# Mutations in a minibinder against 5-formyltetrahydrofolate cyclo-ligase

A tyrosine in a glycine-rich loop marks this site on 5-formyltetrahydrofolate cyclo-ligase from Thermoplasmata, alongside other aromatic residues and a basic helix. An 85-residue helical minibinder was mutated against this target, each mutant being built on the current lead. All structures and binding effects described here were computed, not measured.

Target sequence: MISSGLSKEKLRSELRSMRNRLSTYEVLKRSNDIITTLTSLPSFLNAQVVACYLSFGSEVYTHGLVKAYCGTKDILIPVVDREHRSLQLSHVRDWQELSTGAYGILEPKDAFLRIRDVEEAEMVIVPGIAFDEYGNRIGYGGGYYDSLLARADSLKVALAYDFQVLEHRIPDEPHDVRMDMILTDKRVIRTHE

Starting binder sequence: KEYTEEEAIDINGQAYNLQVILAAALIEEMTEEEEEEVRNSLKKLYDYGFDMEKIKENIELIAILSGGFSDEEVEKIFELLDKFR

Backbone model:
């Protein structure tokens, strides 16, 4: 019996294509709705240490969130350790510490790298290609986020456009980490019910 | 080099346009219009100081952090880019 439909690779390709068809206007408009929902959550308001990705391209846009809160919360952003094929987190204290958007992925300037452990985060804000209503996620490949998230005990909140949330269950694997919440431009999904 | 906010937005836009076209090219051959868009985006990135090696390095970072490309897809994208050297 074939599992619940397309393979993870086919789903990844299809959803990437759908997301990439969004205009810049649509990305920013839908992202504003998602971020407004996020910043109204008690769990976000009360969190002092928040890990959050820096969006690229058609991802749900996060730059405004990080810029707004890095002065009052400890915002941790991912940085790649290519030598060890892993993600680290760096504490950003001021938006000016980041490269000013060169080539799509913002990174701390060398002088402002402040490595922190994911275990310190009270909330981890997570990107992905596809999700289901149970909190399963298809990521970007390579397992970098999965390895980071496996060490996190805190609330894992996905940001996604509603079309990225599939009606059928995504096949999961033994070490996959589930999201606790998924925020879309249409709804809030709480997955542990 | 540090870029102004306006320059960073333009760089991000050129990088995104490049990624979209190259991702589509993994499935279907580029049209002549798409090839010209790739050339234009590369020219803009070169004007900002990115050479082909730097562009490829950043594509790998995007693949890891946000882009949704496997290692095999990244290699194919690099082969496509080499046609525009």
């Amino acid at each position: 019996m074939i599992s619940s439909g397309l393979s993870k690779e086919k789903l990844r390709s299809e959803l990437r294509s759908m997301r990439n068809r969004l205009s810049t206007y649509e990305v920013l408009k839908r992202s504003n709705d998602i971020i407004t929902t996020l910043t109204s959550l008690p769990s976000f308001l009360n969190a002092q240490v928040v890990a959050c990705y820096l969006s690229f391209g058609s991802e749900v846009y996060t730059h405004g969130l990080v810029k707004a809160y890095c002065g009052t919360k400890d915002i941790l952003i991912p940085v790649v350790d290519r030598e060890h094929r892993s993600l680290q987190l760096s504490h950003v204290r001021d938006w000016q510490e980041l490269s000013t958007g060169a080539y799509g992925i913002l990174e701390p300037k060398d002088a402002f790298l402040r490595i922190r452990d994911v275990e310190e985060a009270e909330m981890v804000i997570v990107p992905g290609i596809a999700f289901d209503e149970y909190g399963n996620r298809i990521g970007y490949g390579g397992g970098y986020y999965d390895s980071l998230l496996a060490r996190a005990d805190s609330l894992k909140v996905a940001l996604a456009y509603d079309f990225q949330v599939l009606e059928h269950r995504i096949p999961d694997e033994p070490h996959d980490v589930r999201m606790d919440m998924i925020l879309t431009d249409k709804r809030v999904i709480r997955t542990h019910e | 080099k540090e870029y102004t906010e306006e320059e960073a937005i333009d760089i991000n836009g050129q990088a995104y346009n490049l990624q979209v076209i190259l991702a589509a090219a993994l499935i279907e051959e580029m049209t002549e219009e798409e090839e010209e868009e790739v050339r234009n985006s590369l020219k803009k990135l070169y004007d900002y100081g990115f050479d082909m090696e730097k562009i490829k390095e950043n594509i790998e970072l995007i693949a890891i952090l946000s882009g949704g490309f496997s290692d095999e897809e990244v290699e194919k994208i690099f082969e496509l880019l080499d046609k525009f050297r």

## 1. Ile9→Tyr

Ile9→Tyr left the predicted interaction with the target about the same. Neither version of this helix 1 position gave a reliable binding pose, so contacts could not be compared. The starting design was retained.

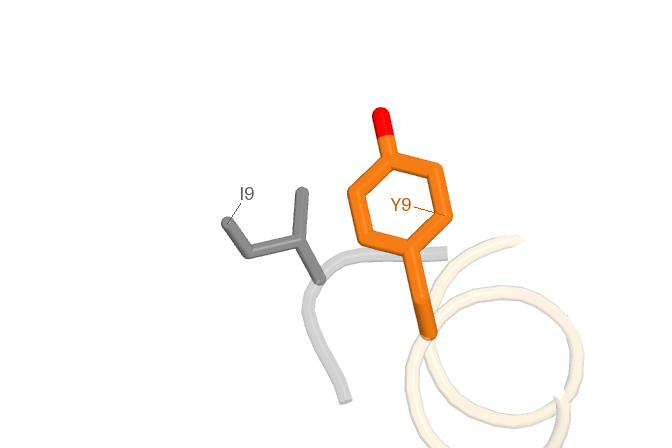
Ile9→Tyr, with the old side chain gray and the new one orange; target residues, blue in other close-ups, are too distant to appear. Only one of the repeated predictions is pictured each time, with dashes for its possible hydrogen bonds; the text goes by what most predictions agree on, which may be fewer bonds.

## 2. Asn58→Ala

With Asn58→Ala, predicted affinity improved greatly. The binder now adopted a well-defined pose, with Ala58 in helix 3 just grazing target Tyr103 and Ile105. A small, helix-favoring side chain probably let the helix settle against this target loop. The mutant became the current lead.

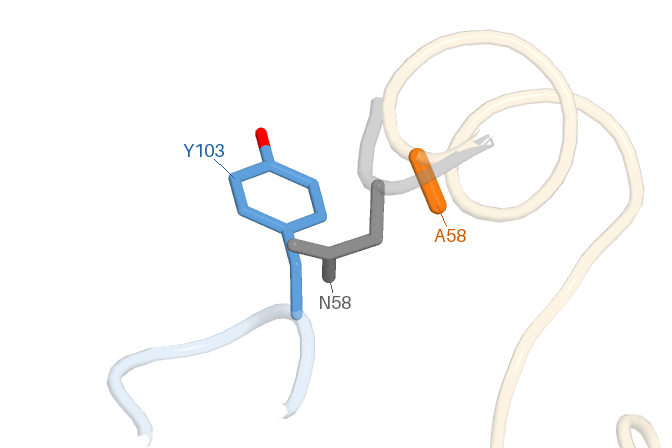
Asn58→Ala beside target Tyr103.

## 3. Ile9→Tyr + Asn12→Thr

Modelled affinity after Ile9→Tyr + Asn12→Thr stood above that of the current lead. In helix 1, Ile9 had lacked a consistent partner, whereas Tyr9 lay against target Tyr61 and hydrogen-bonded to the Gly57 backbone. Binder Thr12 kept the asparagine's contact with target Phe56 and exchanged its hydrogen bond to the Gly104 backbone for packing against Gly104 and Ile105. Either mutation may have improved the fit, and both were carried forward.

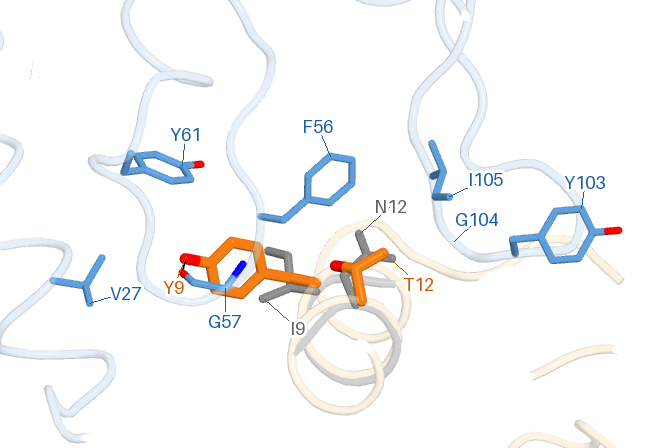
Ile9→Tyr + Asn12→Thr with target Phe56, Gly57, Tyr61, Gly104 and Ile105.

## 4. Ile64→Tyr + Gly68→Arg

Ile64→Tyr + Gly68→Arg sharply weakened the predicted interaction, and no reliable pose remained. Binder Ile64 in helix 3 had nestled against target Val80, Leu87 and Tyr144, while the backbone of loop residue Gly68 had hydrogen-bonded to target Arg16. Crowding by tyrosine or repulsion between arginines could have been responsible. Neither mutation was kept.

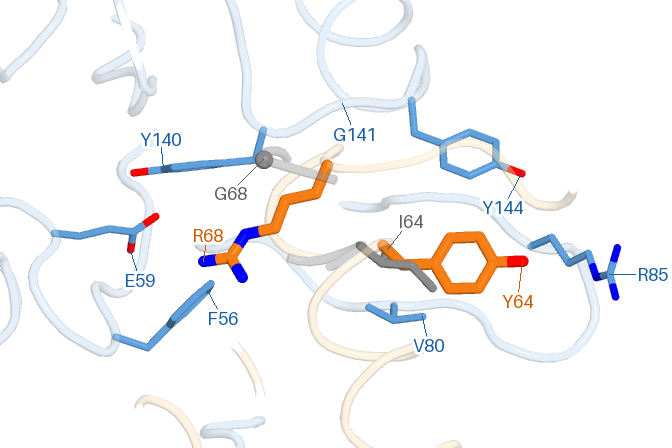
Ile64→Tyr + Gly68→Arg with target Glu59, Val80, Tyr140 and Tyr144.

## 5. Phe50→Val

With Phe50→Val, computed affinity worsened greatly. The binder's loop phenylalanine had rested on target Tyr103, but valine only brushed Ala102, and binder Lys54 lost its hydrogen bond to that alanine's backbone. Valine was probably too short to replace the aromatic contact, and it was discarded.

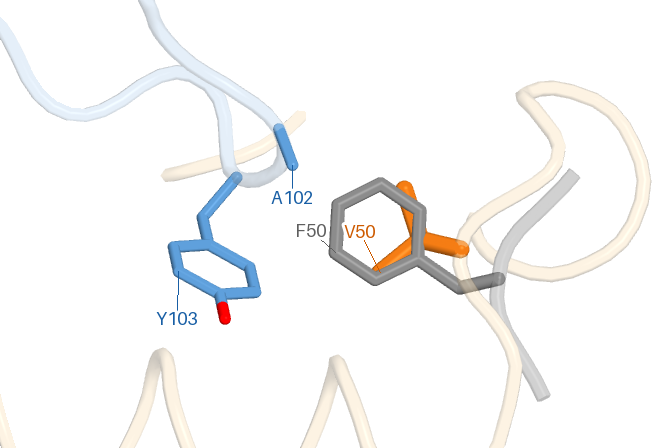
Phe50→Val beside target Ala102 and Tyr103.

## 6. Leu61→Tyr

Predicted affinity after Leu61→Tyr fell far below that of the current lead. This helix 3 position still contacted target Val80, Arg82, Tyr103 and Ile105, and added a hydrogen bond to Glu107. However, binder Glu5 and Tyr16 lost their respective hydrogen bonds to target Trp95 and Arg19, suggesting that the larger ring shifted the binder. Leucine was retained.

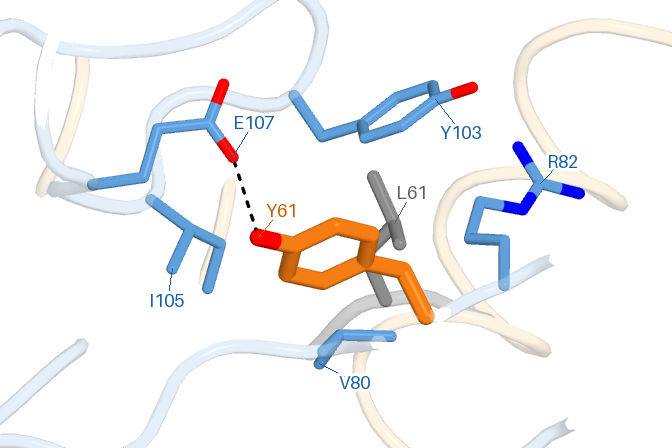
Leu61→Tyr among target Val80, Arg82, Tyr103, Ile105 and Glu107.

## 7. Tyr3→Leu

Tyr3→Leu greatly weakened the modelled interaction. In the binder's N-terminal loop, the Tyr3 backbone had hydrogen-bonded to target Thr100, whereas leucine only skimmed that region. Binder Glu5 also lost its bond to target Trp95. The ring may have helped position the N-terminus, and tyrosine stayed.

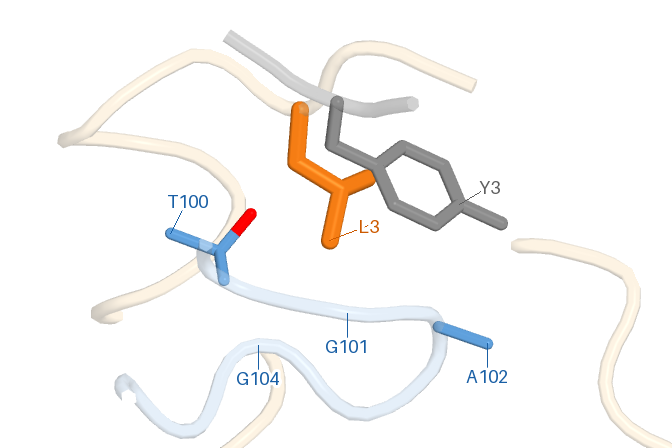
Tyr3→Leu near target Thr100, Gly101, Ala102 and Gly104.

## 8. Ala23→Ser + Glu28→Pro

With Ala23→Ser + Glu28→Pro, predicted affinity dropped steeply. In helix 1, serine turned a marginal contact with target Arg16 into a hydrogen bond, while proline in the following loop removed the salt bridge to target Lys10. The lost charge pair or a constrained backbone plausibly outweighed the new bond, although the mutations were not tested separately. Both were dropped.

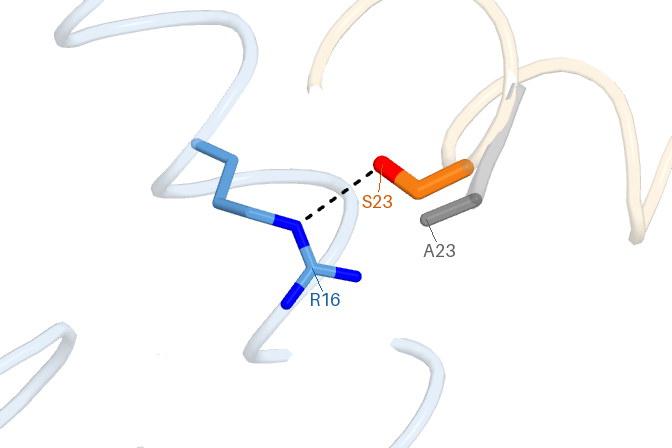
Ala23→Ser beside target Arg16.

## 9. Thr12→Asn + Glu28→Lys

Computed affinity after Thr12→Asn + Glu28→Lys lay far below that of the current lead, and the binder could no longer be placed reliably. Binder Thr12 had contacted target Phe56, Gly104 and Ile105, and binder Glu28 had paired with target Lys10. Because an earlier lead had docked with Asn12, the charge reversal seemed the likelier cause, though it was not isolated. Neither mutation was adopted.

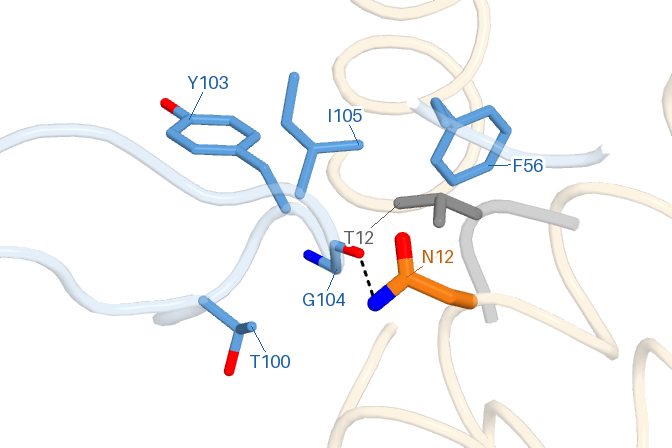
Thr12→Asn with target Phe56, Gly104 and Ile105.

## 10. Asp71→Arg

Asp71→Arg weakened the predicted interaction. The helix 4 aspartate had formed a salt bridge with target Arg85 and a hydrogen bond with Tyr144. Arginine instead bonded to the Arg85 backbone and leaned on Tyr144, which apparently did not make up for the charge pair. Aspartate was kept.

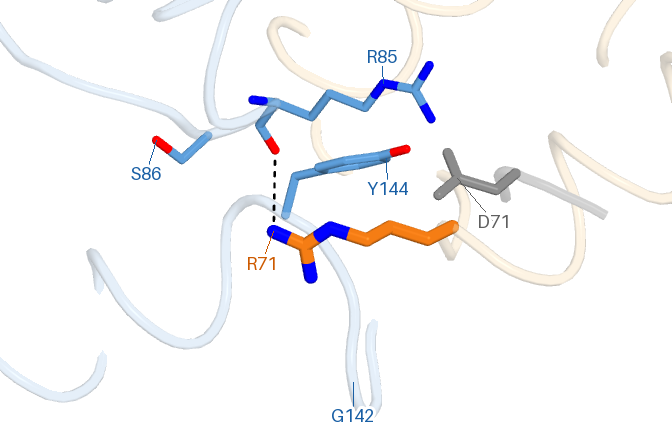
Asp71→Arg beside target Arg85 and Tyr144.

## 11. Gly68→Asp

With Gly68→Asp, modelled affinity improved. This loop residue kept its backbone hydrogen bond to target Arg16, added another to Tyr140, formed a salt bridge with Arg19 and contacted Ile129. These gains appeared to outweigh repulsion from nearby target Glu59. The mutant became the current lead.

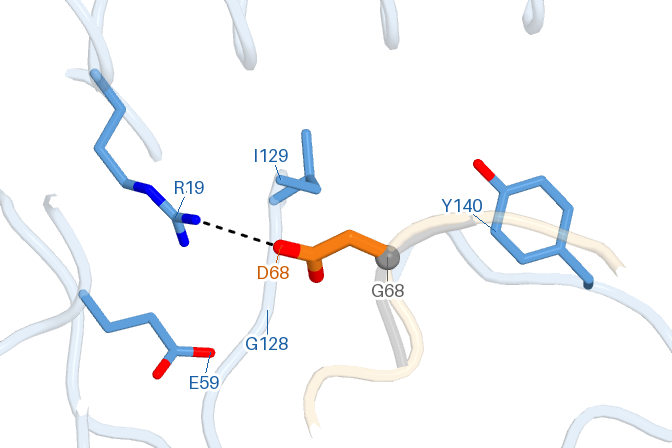
Gly68→Asp among target Arg19, Glu59, Ile129 and Tyr140.

## 12. Ile11→Leu

Predicted affinity after Ile11→Leu stood far below that of the current lead, with no dependable pose. Binder Ile11 in helix 1 had made only glancing contact with target Tyr103, so the contacts did not explain the loss. Isoleucine was retained.

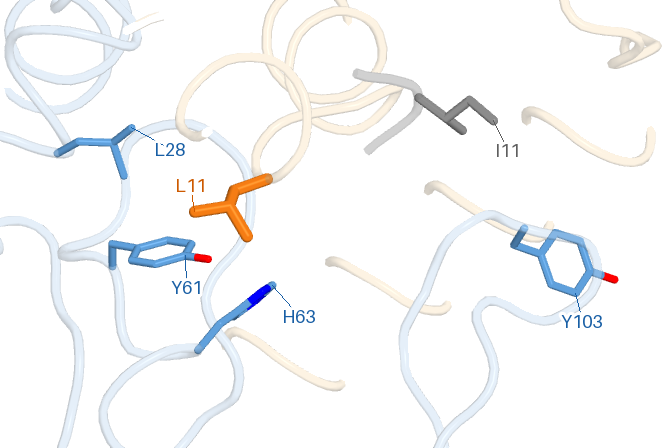
Ile11→Leu laid onto the earlier design's pose, with target Leu28, Tyr61, His63 and Tyr103.

## 13. Ala58→Arg

Ala58→Arg severely weakened the computed interaction. Arginine preserved the contact with target Tyr103 and added hydrogen bonds to the Ala102 and Tyr103 backbones, but binder Glu5 lost its salt bridge to target Lys67 and its packing against Trp95. As with asparagine, a side chain larger than alanine probably disturbed the binder's seating. Alanine stayed.

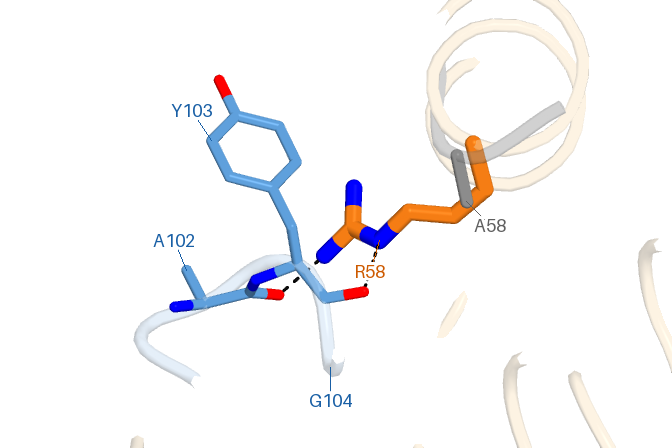
Ala58→Arg beside target Ala102, Tyr103 and Gly104.

## 14. Asp68→Glu

With Asp68→Glu, predicted affinity was roughly maintained. Glutamate lost the backbone hydrogen bond to target Tyr140 but kept the contacts with Arg16, Arg19 and Ile129, suggesting that charge mattered more than length. The current lead kept aspartate.

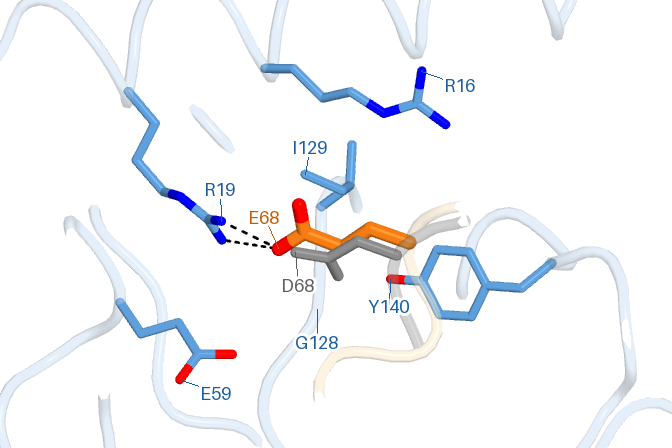
Asp68→Glu among target Arg16, Arg19, Glu59, Ile129 and Tyr140.

## 15. Ser70→Phe

Modelled affinity after Ser70→Phe was about level with that of the current lead. This loop position still touched target Tyr140 and now reached Arg12 and Gly141, while binder Tyr9 and Asp71 lost packing against target Phe56 and Tyr144, respectively. Gains and losses may have cancelled, and serine was retained.

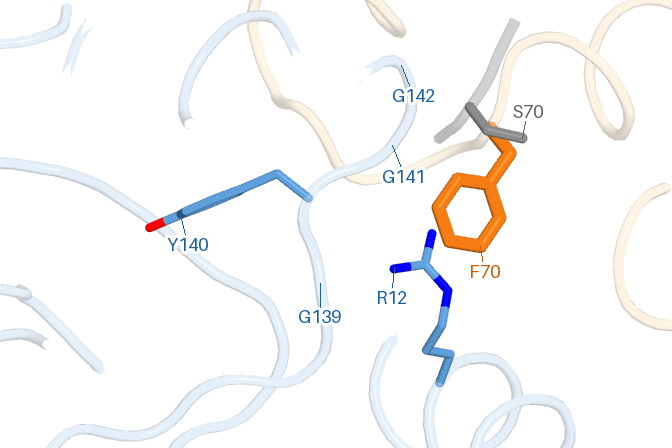
Ser70→Phe with target Arg12, Tyr140 and Gly141.

## Final design

The best design carried Ile9→Tyr + Asn12→Thr + Asn58→Ala + Gly68→Asp. It had a confidently modelled interface and was predicted to bind far better than the starting design.

Final binder sequence: KEYTEEEAYDITGQAYNLQVILAAALIEEMTEEEEEEVRNSLKKLYDYGFDMEKIKEAIELIAILSGDFSDEEVEKIFELLDKFR

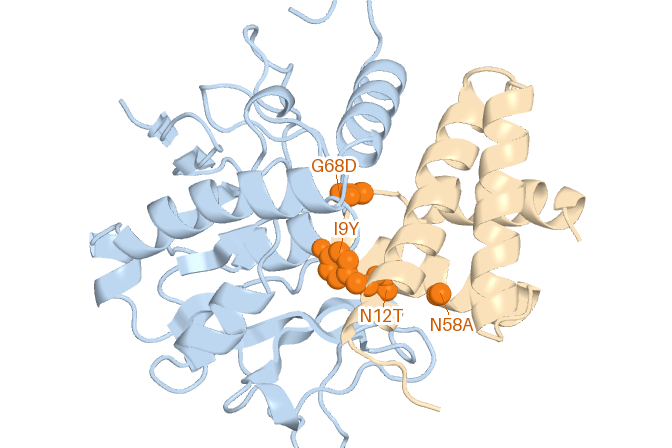
The final complex, with the target pale blue, the binder pale orange and the side chains that differ from the start as orange spheres.

## What the target wants from a binder

The predictions favored a nonpolar face on binder helix 3, with a small Ala58 against target Tyr103 and aliphatic Leu61 and Ile64 around target Val80, supported by aromatic Phe50 in the preceding binder loop. In helix 1, Tyr9 and Thr12 were favored as a pair near target Phe56, and binder Tyr3 and Ile11 were each preferred to leucine.

Around this core, the predictions favored acidic side chains facing basic ones: binder Asp68 or Glu68 for target Arg19, Asp71 for target Arg85 and, less certainly, Glu28 for target Lys10. They argued against positive charge at these binder positions, most directly at 71, and against shrinking position 50 or enlarging 58 or 61, even when the larger side chain added hydrogen bonds.